Nanobody design against a DUF6194 domain-containing protein

The target is a DUF6194 domain-containing protein from Pseudomonadota, and the sequence used may be one domain of it. The site spans strands and neighbouring loops that present both aromatic and charged side chains. Every structure and binding outcome here is a computational prediction, not a measurement.

Target sequence: MEMALNDIRDWIQTALQDVEVDDSTADLYFFTGNDAKFPFATIVTHDDDHDSSSQLNREGIYRLNFPTDKETFQSLFPGIRGKADLQKASFNHQASDAFFPHPIYGAMRWVSVVNPDFVWPECKTLLARAREIRELRPTSW

Starting nanobody sequence: QVQLVESGGGLVQAGGSLRLSCAASGSTSIILYEGWYRQAPGKQRELVAAILMFGLIKYADSVKGRFTLSRDNAKNTVYLQMNSLKPEDTAVYYCNVELEGEYWGQGTQVTVSS

Predicted structure:
């Protein structure tokens, strides 16, 4: 079943520990309690001047984004070993329920998924890992 | 090598306005965080305003509604518009930018007289 945005928000806030949410805009930013500077996940609901590759200005469309470690990123994208491979790769940034490197922050191993459905169980594991990445290394990339 | 050039500080009467700017040059890496901090004599440095990854802008409670942070991408410059200035805004203001590393400007003095 395709996840509603608020179902994902509720899961992040209740299933993960020490989560602070900034919902001051239409987009959601999730922080650990010890890192107010860099989020461990975001949910974006609209295009902007810098990021329009997912065509998010459609009703009910959103994109979940989170960082991964190197091992996880390579497991998700086996043909992507570095920035050069990423630049050559072609991903459908509009496809729902499919992981792809973030259109802008993929070079720093951020991963995106539009409206997760069958991949939602894997997203839960990845989000928990993303929070651990921020908790253990709150200022490094 | 990234260089940050701050400008726009000075002396202003209470109720006045100043606009600080921070121009980044050198690296073309994606900017992950850019913000303004301030430090008054005998106090710790504190966040004033920042643009985070994905474009979220945060303000310290003490400046909300009075200060506005904005970015000119063409000039790779961030601006802090400071209106309705108070004597307690007197401080050295520092630009902070994160990209491939953390960078700080040298600081610009803002003095607000009563």
């Amino acid at each position: 079943m395709e996840m509603a945005l608020n179902d994902i928000r509720d899961w992040i806030q209740t299933a993960l520990q020490d989560v602070e949410v900034d919902d001051s805009t239409a987009d959601l930013y999730f922080f650990t309690g010890n890192d107010a500077k860099f989020p461990f996940a975001t949910i974006v609901t609209h295009d902007d001047d810098h990021d329009s590759s997912s065509q998010l200005n459609r009703e009910g469309i959103y994109r979940l984004n989170f960082p991964t470690d190197k091992e996880t990123f390579q497991s998700l994208f086996p043909g992507i070993r570095g920035k050069a491979d990423l630049q050559k790769a072609s991903f459908n940034h509009q496809a729902s329920d499919a992981f792809f490197p973030h259109p802008i922050y993929g070079a720093m191993r951020w991963v995106s998924v539009v409206n997760p459905d069958f991949v939602w169980p894997e997203c839960k594991t990845l989000l928990a890992r993303a929070r651990e990445i921020r908790e253990l290394r709150p200022t490094s990339w | 090598q990234v260089q940050l050039v701050e400008s726009g500080g000075g002396l202003v009467q209470a109720g006045g306005s100043l606009r600080l700017s921070c121009a980044a040059s050198g690296s073309t890496s994606i900017i992950l965080y850019e913000g303004w901090y301030r430090q008054a004599p005998g106090k710790q440095r504190e966040l004033v305003a920042a643009i985070l990854m994905f474009g979220l802008i945060k303000y310290a409670d003490s400046v909300k509604g009075r200060f506005t942070l904005s970015r000119d991408n063409a000039k790779n410059t961030v601006y802090l518009q400071m209106n309705s200035l108070k004597p307690e805004d007197t401080a050295v203001y520092y630009c902070n930018v994160e990209l491939e590393g953390e960078y700080w400007g040298q600081g610009t003095q803002v003095t607000v007289s009563s």

Numbering is sequential along each chain, with no antibody scheme. At the start, the binder's CDR1 lies against target Lys37, Phe38, Tyr105 and Met108, its CDR2 covers a patch including target Tyr29, Phe31 and Trp110, and its CDR3 glutamates pair with target Lys37. All replacements are in the binder, each made on the best design so far.

Trial 1. Leu56Ile changes a CDR2 residue that rests on target Asp22, Tyr29 and Phe31. The variant's interface is predicted to bind worse, and leucine stays. Isoleucine keeps the first two contacts but misses target Phe31, perhaps because branching closer to the backbone limits its reach.

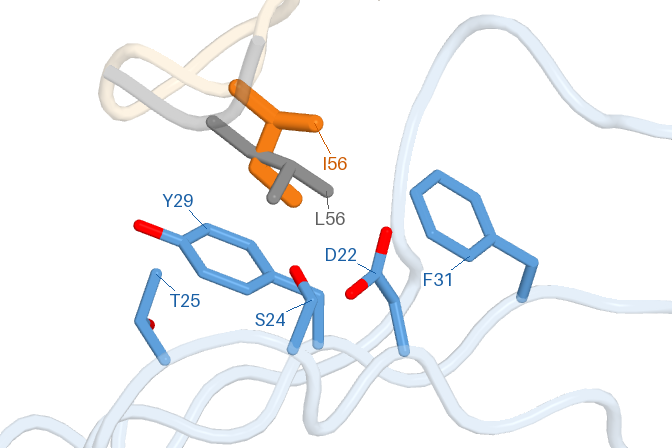
Leu56Ile near target Asp22, Tyr29 and Phe31, with the old side chain gray, the new one orange and target residues blue. Only one of the repeated predictions is pictured each time, with dashes for its possible hydrogen bonds; a bond that most other predictions lack is treated as absent in the text.

Trial 2. Leu52Gly removes a CDR2 side chain that contacts target Phe31. Its modelled effect is to reduce binding, so it is dropped. Glycine makes no lasting contact, and a new hydrogen bond from binder Lys58 to the backbone of target Ala36 apparently cannot make up for the lost hydrophobic packing.

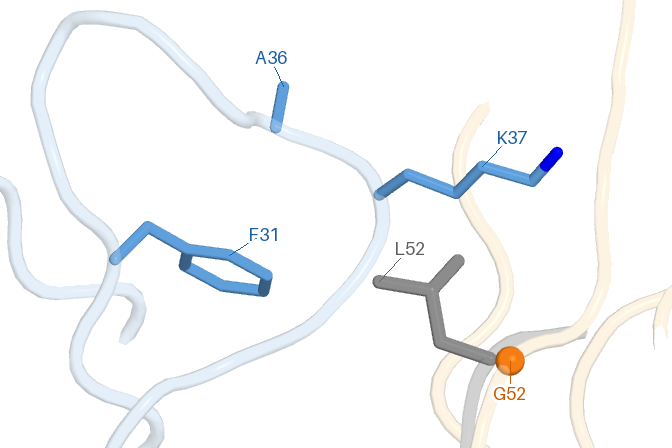
Leu52Gly near target Phe31, Ala36 and Lys37.

Trial 3. Gly55Arg and Leu56Tyr alter adjacent CDR2 positions: the glycine only grazes target Tyr29, while the leucine lies on target Asp22, Tyr29 and Phe31. Relative to the best design so far, the pair makes the predicted interaction stronger, and both are carried forward. Arg55 forms salt bridges with target Asp27, Asp48 and Asp51, leans on target Val44 and hydrogen-bonds to the backbone of target His46. Tyr56 retains leucine's contacts and adds a hydrogen bond to target Asp22. A positive charge plausibly suits this acidic cluster, but the binder also shifts, and neither replacement can take sole credit.

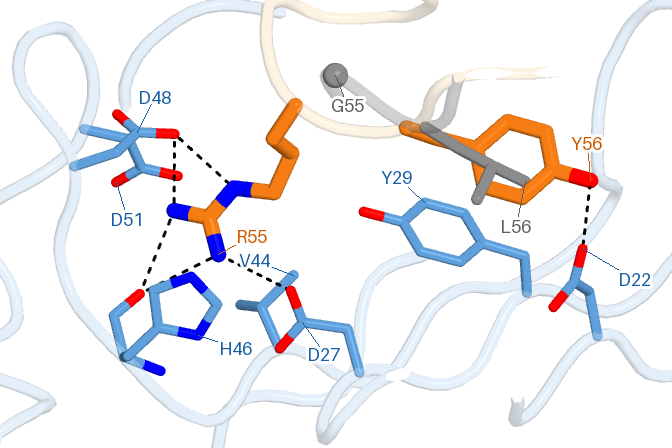
Gly55Arg and Leu56Tyr among target Asp22, Asp27, Tyr29, Asp48 and Asp51.

Trial 4. Ile31Val, Leu52Lys and Glu100Pro affect all three CDRs. Ile31 makes a backbone hydrogen bond to target Tyr105, Leu52 now sits against target Phe38 and Pro39, and Glu100 pairs with target Lys83. After these replacements, the binder is expected to show a large loss in affinity, and none is kept. Val31 preserves the backbone bond, Lys52 moves to target Ala36 and Lys37, and Pro100 trades the salt bridge for contact with target Met108. Several contacts with target Trp141 also go. Putting a charge in place of hydrophobic packing, beside a target lysine, may contribute.

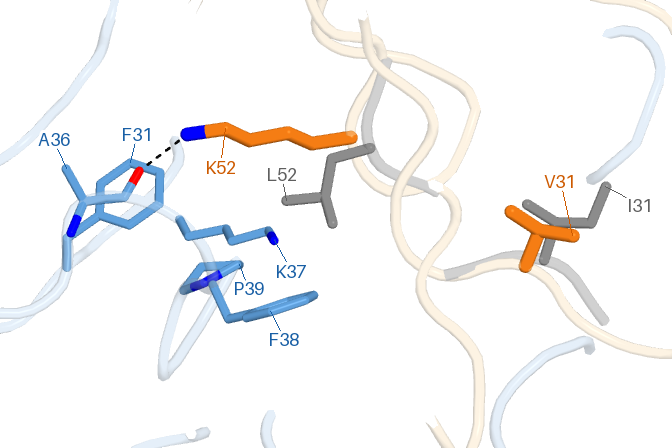
Leu52Lys and Ile31Val, with target Phe31, Ala36, Lys37, Phe38 and Pro39.

Trial 5. Leu99Ile changes a CDR3 residue that just brushes target Met108. It seems to leave predicted affinity intact, and the best design so far stands. Isoleucine has no consistent contact, which suggests little is at stake here in this design.

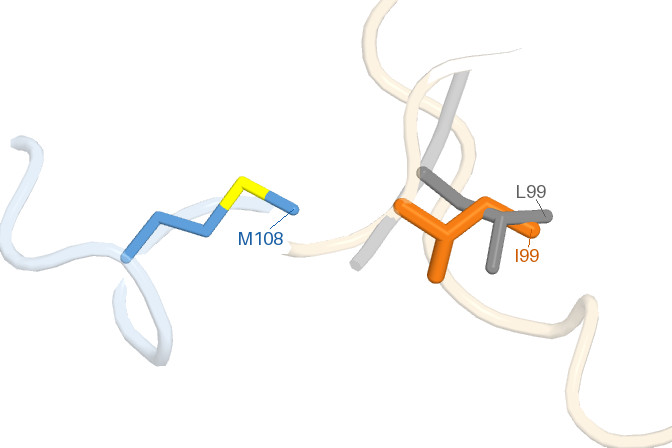
Leu99Ile near target Met108.

Trial 6. Ile30Pro, Arg55Asn and Glu100Asp replace a CDR1 residue lying on target Tyr105 and Met108, the arginine in the acidic cluster, and the partner of target Lys83. This variant is computed to bind worse and is set aside. Pro30 hardly reaches target Met108, Asn55 offers only a hydrogen bond to target Asp48, and Asp100 loses its partner. The binder shifts and gives up its backbone bond to target Tyr105. The missing salt bridges are a likely cost, though not an isolated one.

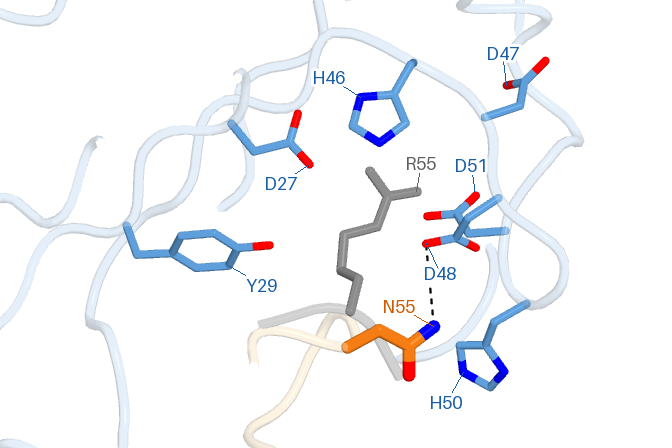
Arg55Asn near target Asp27, His46, Asp48 and Asp51.

Trial 7. Leu32Phe changes a CDR1 residue nestled among target Phe38, Tyr105 and Met108. The predicted effect is to improve binding, and Phe32 is carried forward. The ring keeps target Phe38 and Tyr105, leaves Met108, and reaches target Pro39, Trp110 and Trp141. A larger, flat side chain probably fills this aromatic hollow more completely.

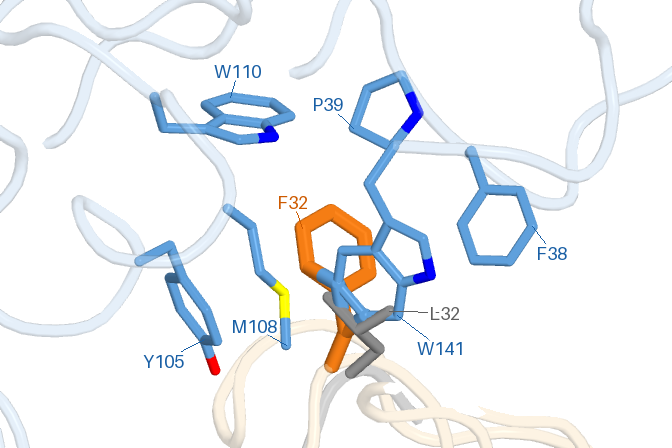
Leu32Phe among target Phe38, Pro39, Tyr105, Met108, Trp110 and Trp141.

Trial 8. Ile31Trp, Phe32Trp and Met53Trp replace the residue whose backbone bonds to target Tyr105, the ring in the aromatic hollow, and a CDR2 methionine touching target Tyr105 and Trp110. Together they make the modelled interaction weaker and are not retained. Trp31 keeps the backbone bond, Trp32 exchanges target Pro39 and Trp141 for Met108, and Trp53 extends to target Tyr29, Pro39 and Thr42. Binder Leu52 loses its hold on target Phe31 and Pro39. Crowding is possible, but the contacts alone do not explain the result.

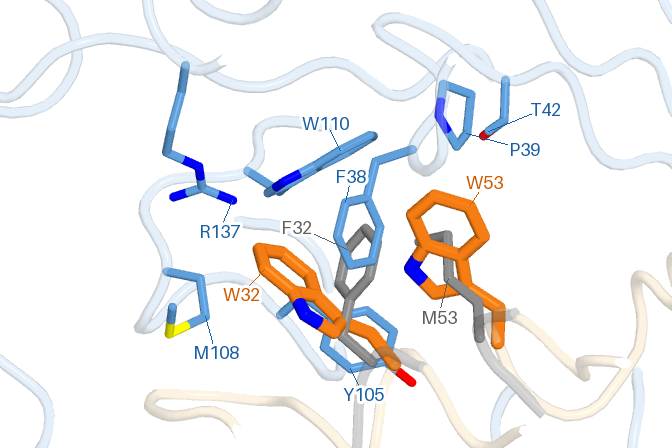
Phe32Trp and Met53Trp among target Phe38, Pro39, Thr42, Tyr105 and Trp110.

Trial 9. Ile31Phe, Leu52Phe and Gly101Asp come together. Ile31 has its backbone bond to target Tyr105, Leu52 touches target Phe31 and Pro39, and Gly101 in CDR3 has no stable contact. After the replacements, the binder is predicted to show a large gain in affinity, and all three are carried forward. Phe52 lies against target Tyr29, Phe38, Pro39 and Trp110, and binder Tyr33 gains a hydrogen bond to the backbone of target Lys37. Binder Phe31 keeps the same backbone bond, and Asp101 finds no steady partner. Aromatic packing at 52 is the most visible explanation, although no variant tests it alone.

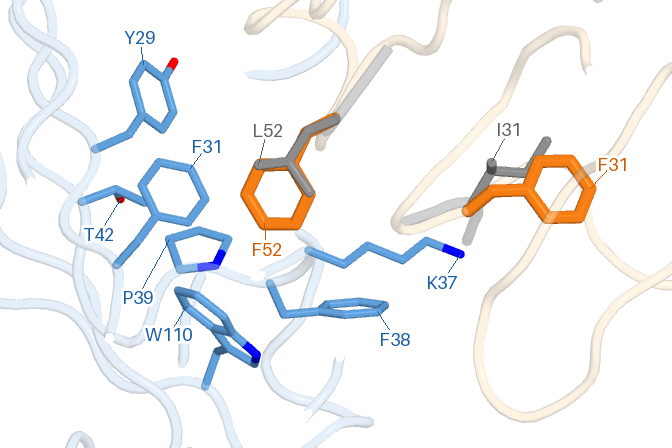
Leu52Phe and Ile31Phe, with target Tyr29, Phe31, Phe38, Pro39 and Trp110.

Trial 10. Arg55His replaces the arginine that pairs with target Asp27, Asp48 and Asp51 and also contacts target Val44 and His46. It seems to diminish predicted affinity, so arginine stays. Histidine hydrogen-bonds to target Asp27 and Asp48 but forms no salt bridge. Being shorter and mostly uncharged, it probably cannot satisfy the cluster, and this single replacement supports a role for arginine itself.

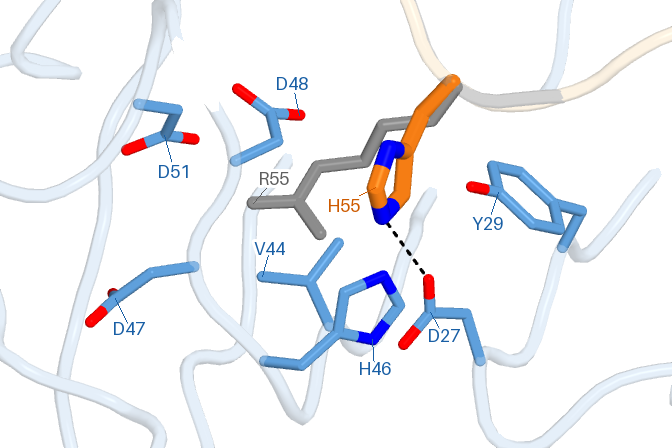
Arg55His near target Asp27, Val44, His46, Asp48 and Asp51.

Trial 11. Phe52Val, Phe54Tyr and Arg55His all fall in CDR2. Phe52 lies on target Tyr29, Phe38, Pro39 and Trp110, Phe54 on target His50, and Arg55 among the aspartates. The resulting interface is predicted to bind far worse, and the set is dropped. Val52 retains only target Pro39, Tyr54 adds contact with target Asp48, and His55 merely skims the cluster. The drop exceeds that of Arg55His alone, plausibly because valine also vacates the aromatic patch.

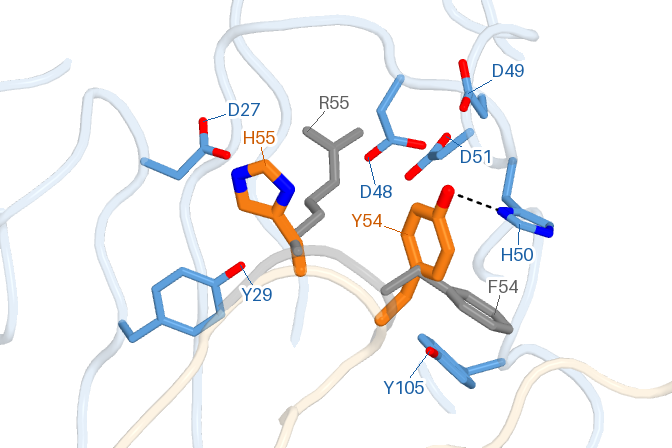
Arg55His and Phe54Tyr near target Asp27, Asp48, His50 and Asp51.

Trial 12. Met53Leu changes the residue that meets target Tyr105 and Trp110. Its computed effect is to reduce binding sharply, and methionine stays. Leucine touches target Pro39 and Tyr105 but not Trp110. Binder Phe52 also loses target Tyr29, and binder Tyr33 loses its bond to the backbone of target Lys37. An unbranched, flexible chain may fit here without disturbing its neighbours, which would also agree with the tryptophan result in trial 8.

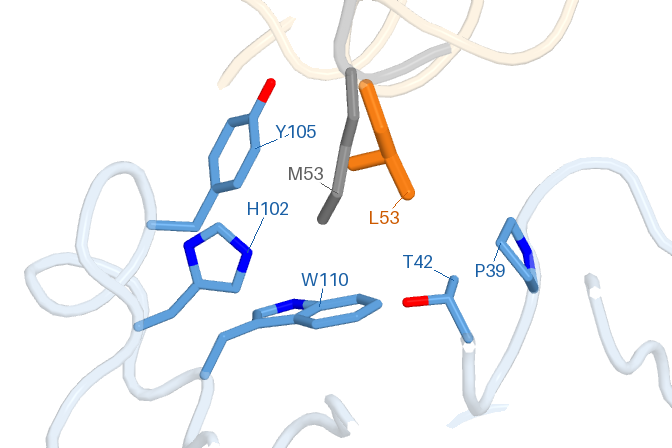
Met53Leu near target Pro39, Tyr105 and Trp110.

Trial 13. Tyr33Arg, Phe54Thr and Arg55Asn replace a CDR1 tyrosine that touches target Lys37, Phe38 and Trp141, the ring on target His50, and the arginine among the aspartates. They make the predicted interaction much weaker than in the best design so far, and are discarded. Arg33 scarcely touches the tyrosine's partners. Thr54 hydrogen-bonds to target Asp48, and Asn55 to target Asp27, Tyr29 and Asp48. These neutral bonds apparently do not offset the lost salt bridges and ring packing.

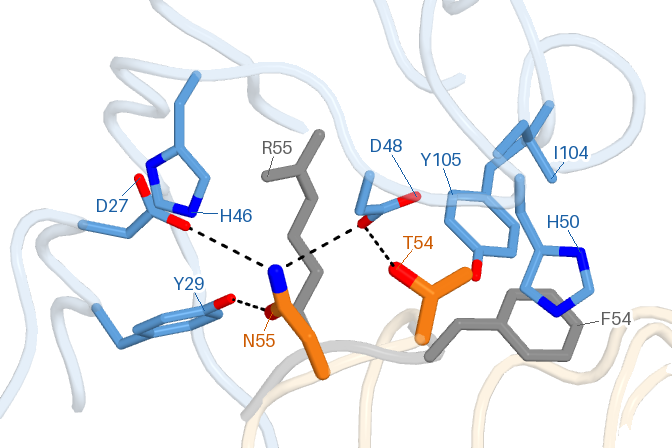
Arg55Asn and Phe54Thr near target Asp27, Tyr29, Asp48 and His50.

Trial 14. Phe54Gly and Leu99Lys replace the ring on target His50 and a leucine that now rests on target Tyr105 and Met108. Afterwards the binder is expected to show a loss in affinity, so neither is kept. Both new residues make only glancing contact, and binder Ile30 leaves target Ile104 and Tyr105. Reduced hydrophobic packing is a likely cause, but it cannot be assigned to either position.

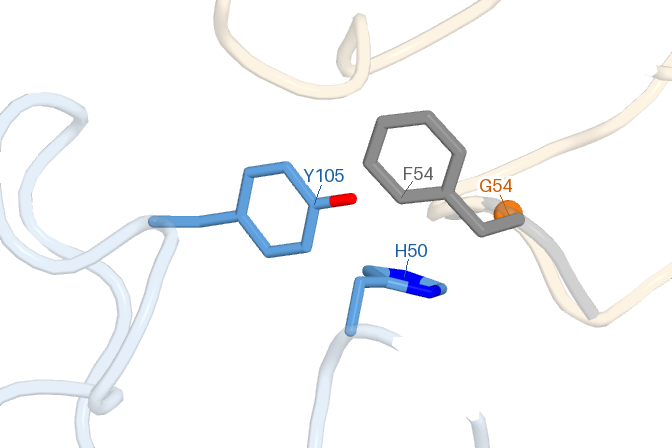
Phe54Gly near target His50 and Tyr105.

Trial 15. Phe32Gln, Tyr33Phe and Phe52Leu alter three aromatic residues. Phe32 contacts target Phe38, Tyr105, Met108 and Trp110; Tyr33 contacts target Lys37, Phe38 and Trp141; and Phe52 contacts target Tyr29, Phe38, Pro39 and Trp110. The combination seems to diminish modelled affinity and is dropped. Gln32 keeps only target Phe38 and Tyr105, Phe33 loses the hydrogen bond and target Trp141, and Leu52 touches just target Phe31. Thinner coverage of the aromatic surface, especially target Trp110, may contribute.

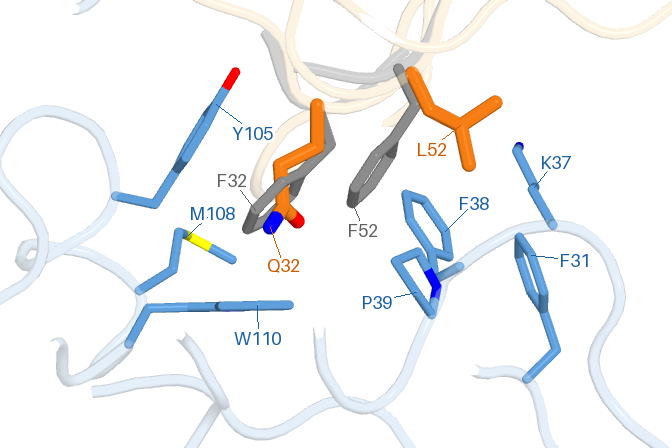
Phe32Gln and Phe52Leu among target Phe31, Phe38, Pro39, Tyr105 and Trp110.

Trial 16. Tyr33Phe, by itself, removes the hydroxyl from a residue that hydrogen-bonds to the backbone of target Lys37 and lies against target Lys37, Phe38 and Trp141. This variant is predicted to bind worse, and tyrosine stays. The ring still meets target Lys37 and Phe38, but the bond is gone, and binder residues 33, 47 and 50 all lose target Trp141. The hydroxyl probably helps position this edge of the interface, and its absence could account for some of the loss in trial 15.

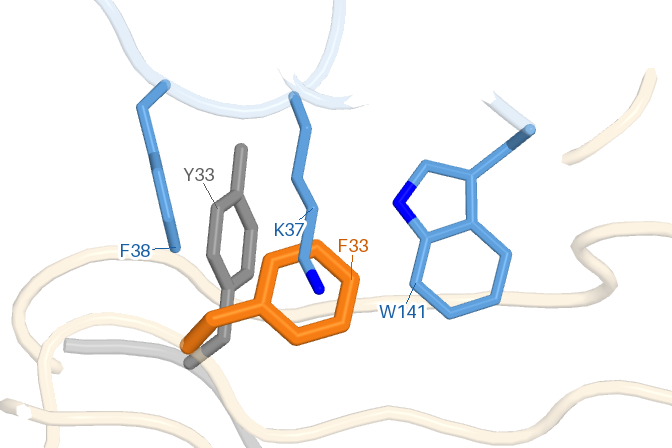
Tyr33Phe near target Lys37, Phe38 and Trp141.

Trial 17. Tyr56Lys and Glu100His replace the tyrosine that bonds to target Asp22 and covers target Tyr29 and Phe31, and a glutamate now resting on target Met108. Their predicted effect is to reduce binding greatly, and neither is retained. Lys56 forms a salt bridge with target Asp22 and a hydrogen bond to target Ser24 but leaves target Phe31, while His100 adds target Trp141. Binder Phe52 loses target Phe38 and Pro39. The new charge pair may be a poor exchange for packing, though the histidine could share responsibility.

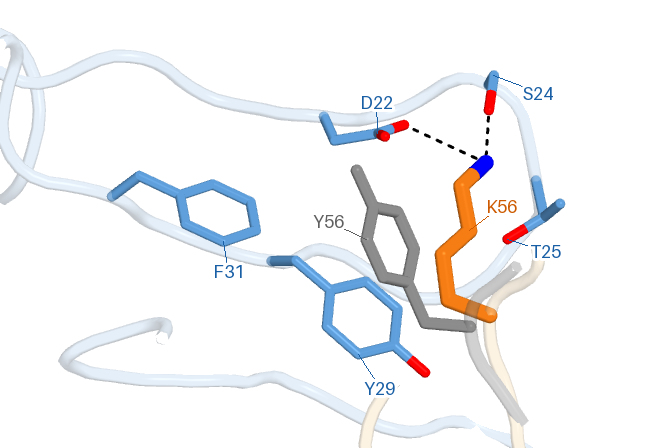
Tyr56Lys near target Asp22, Ser24, Tyr29 and Phe31.

Trial 18. Ile30Tyr, Phe31Ile and Arg55His change the residue lying on target Ile104 and Tyr105, its neighbour with the backbone bond to target Tyr105, and the arginine in the acidic cluster. Relative to the best design so far, they make the computed interaction much weaker, and all are dropped. Tyr30 trades target Tyr105 for Ala107, Ile31 keeps the backbone bond, and His55 holds only target Asp48. Binder Tyr33 also loses its hydrogen bond. Since Arg55His alone costs less, the CDR1 replacements probably add to the loss.

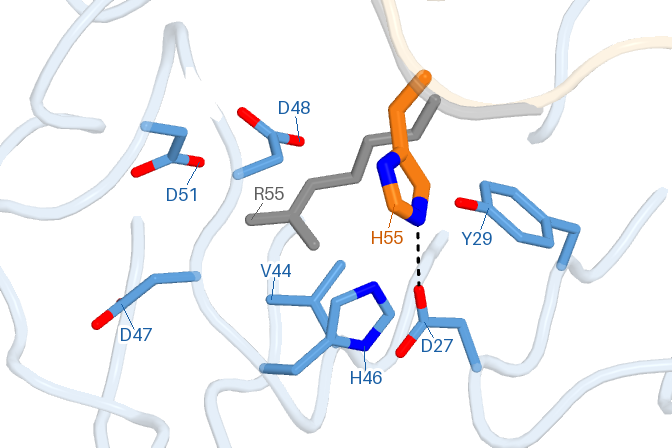
Arg55His with target Asp27, His46, Asp48 and Asp51.

The best design overall comes from trial 9 and carries Ile31Phe, Leu32Phe, Leu52Phe, Gly55Arg, Leu56Tyr and Gly101Asp. It is predicted to bind far better than the starting nanobody, and its modelled interface is a confident one.

Final sequence: QVQLVESGGGLVQAGGSLRLSCAASGSTSIFFYEGWYRQAPGKQRELVAAIFMFRYIKYADSVKGRFTLSRDNAKNTVYLQMNSLKPEDTAVYYCNVELEDEYWGQGTQVTVSS

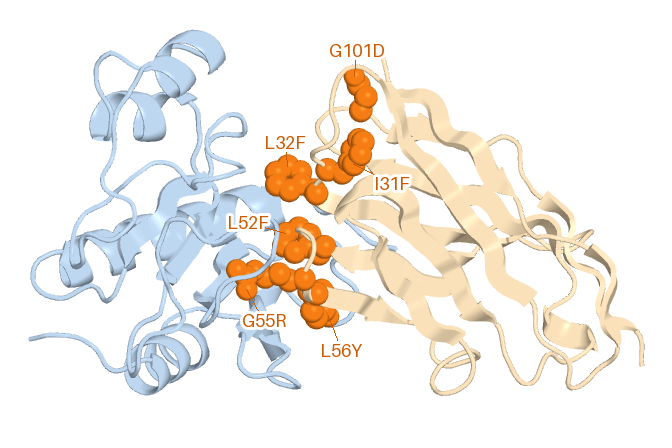
The final complex, with the target pale blue, the binder pale orange and side chains that differ from the start as orange spheres.

The predictions favor a binder that fills the aromatic surface around target Tyr29, Phe38, Pro39, Tyr105 and Trp110 while supplying a positive charge to target Asp27, Asp48 and Asp51. Single replacements support phenylalanine at binder position 32, tyrosine with its hydroxyl at 33, flexible methionine at 53 and arginine at 55. Phenylalanine at 52 and tyrosine at 56 are also favored, though both arrive in combination. Binder position 31 contacts the target through its backbone with every side chain tried, and Asp101 has no demonstrated role. Binder Ile30, Phe54 and Leu99 add peripheral packing, and binder Glu98 and Glu102 pair with target Lys37, although those glutamates are never varied.

The predictions argue against small or charged residues at binder position 52, shorter neutral residues at 55, leucine at 53 and several tryptophans at once in the core. They also give no support to trading ring packing for polar contacts: the favored polar interactions, at 33 and 56, come from side chains that keep that packing.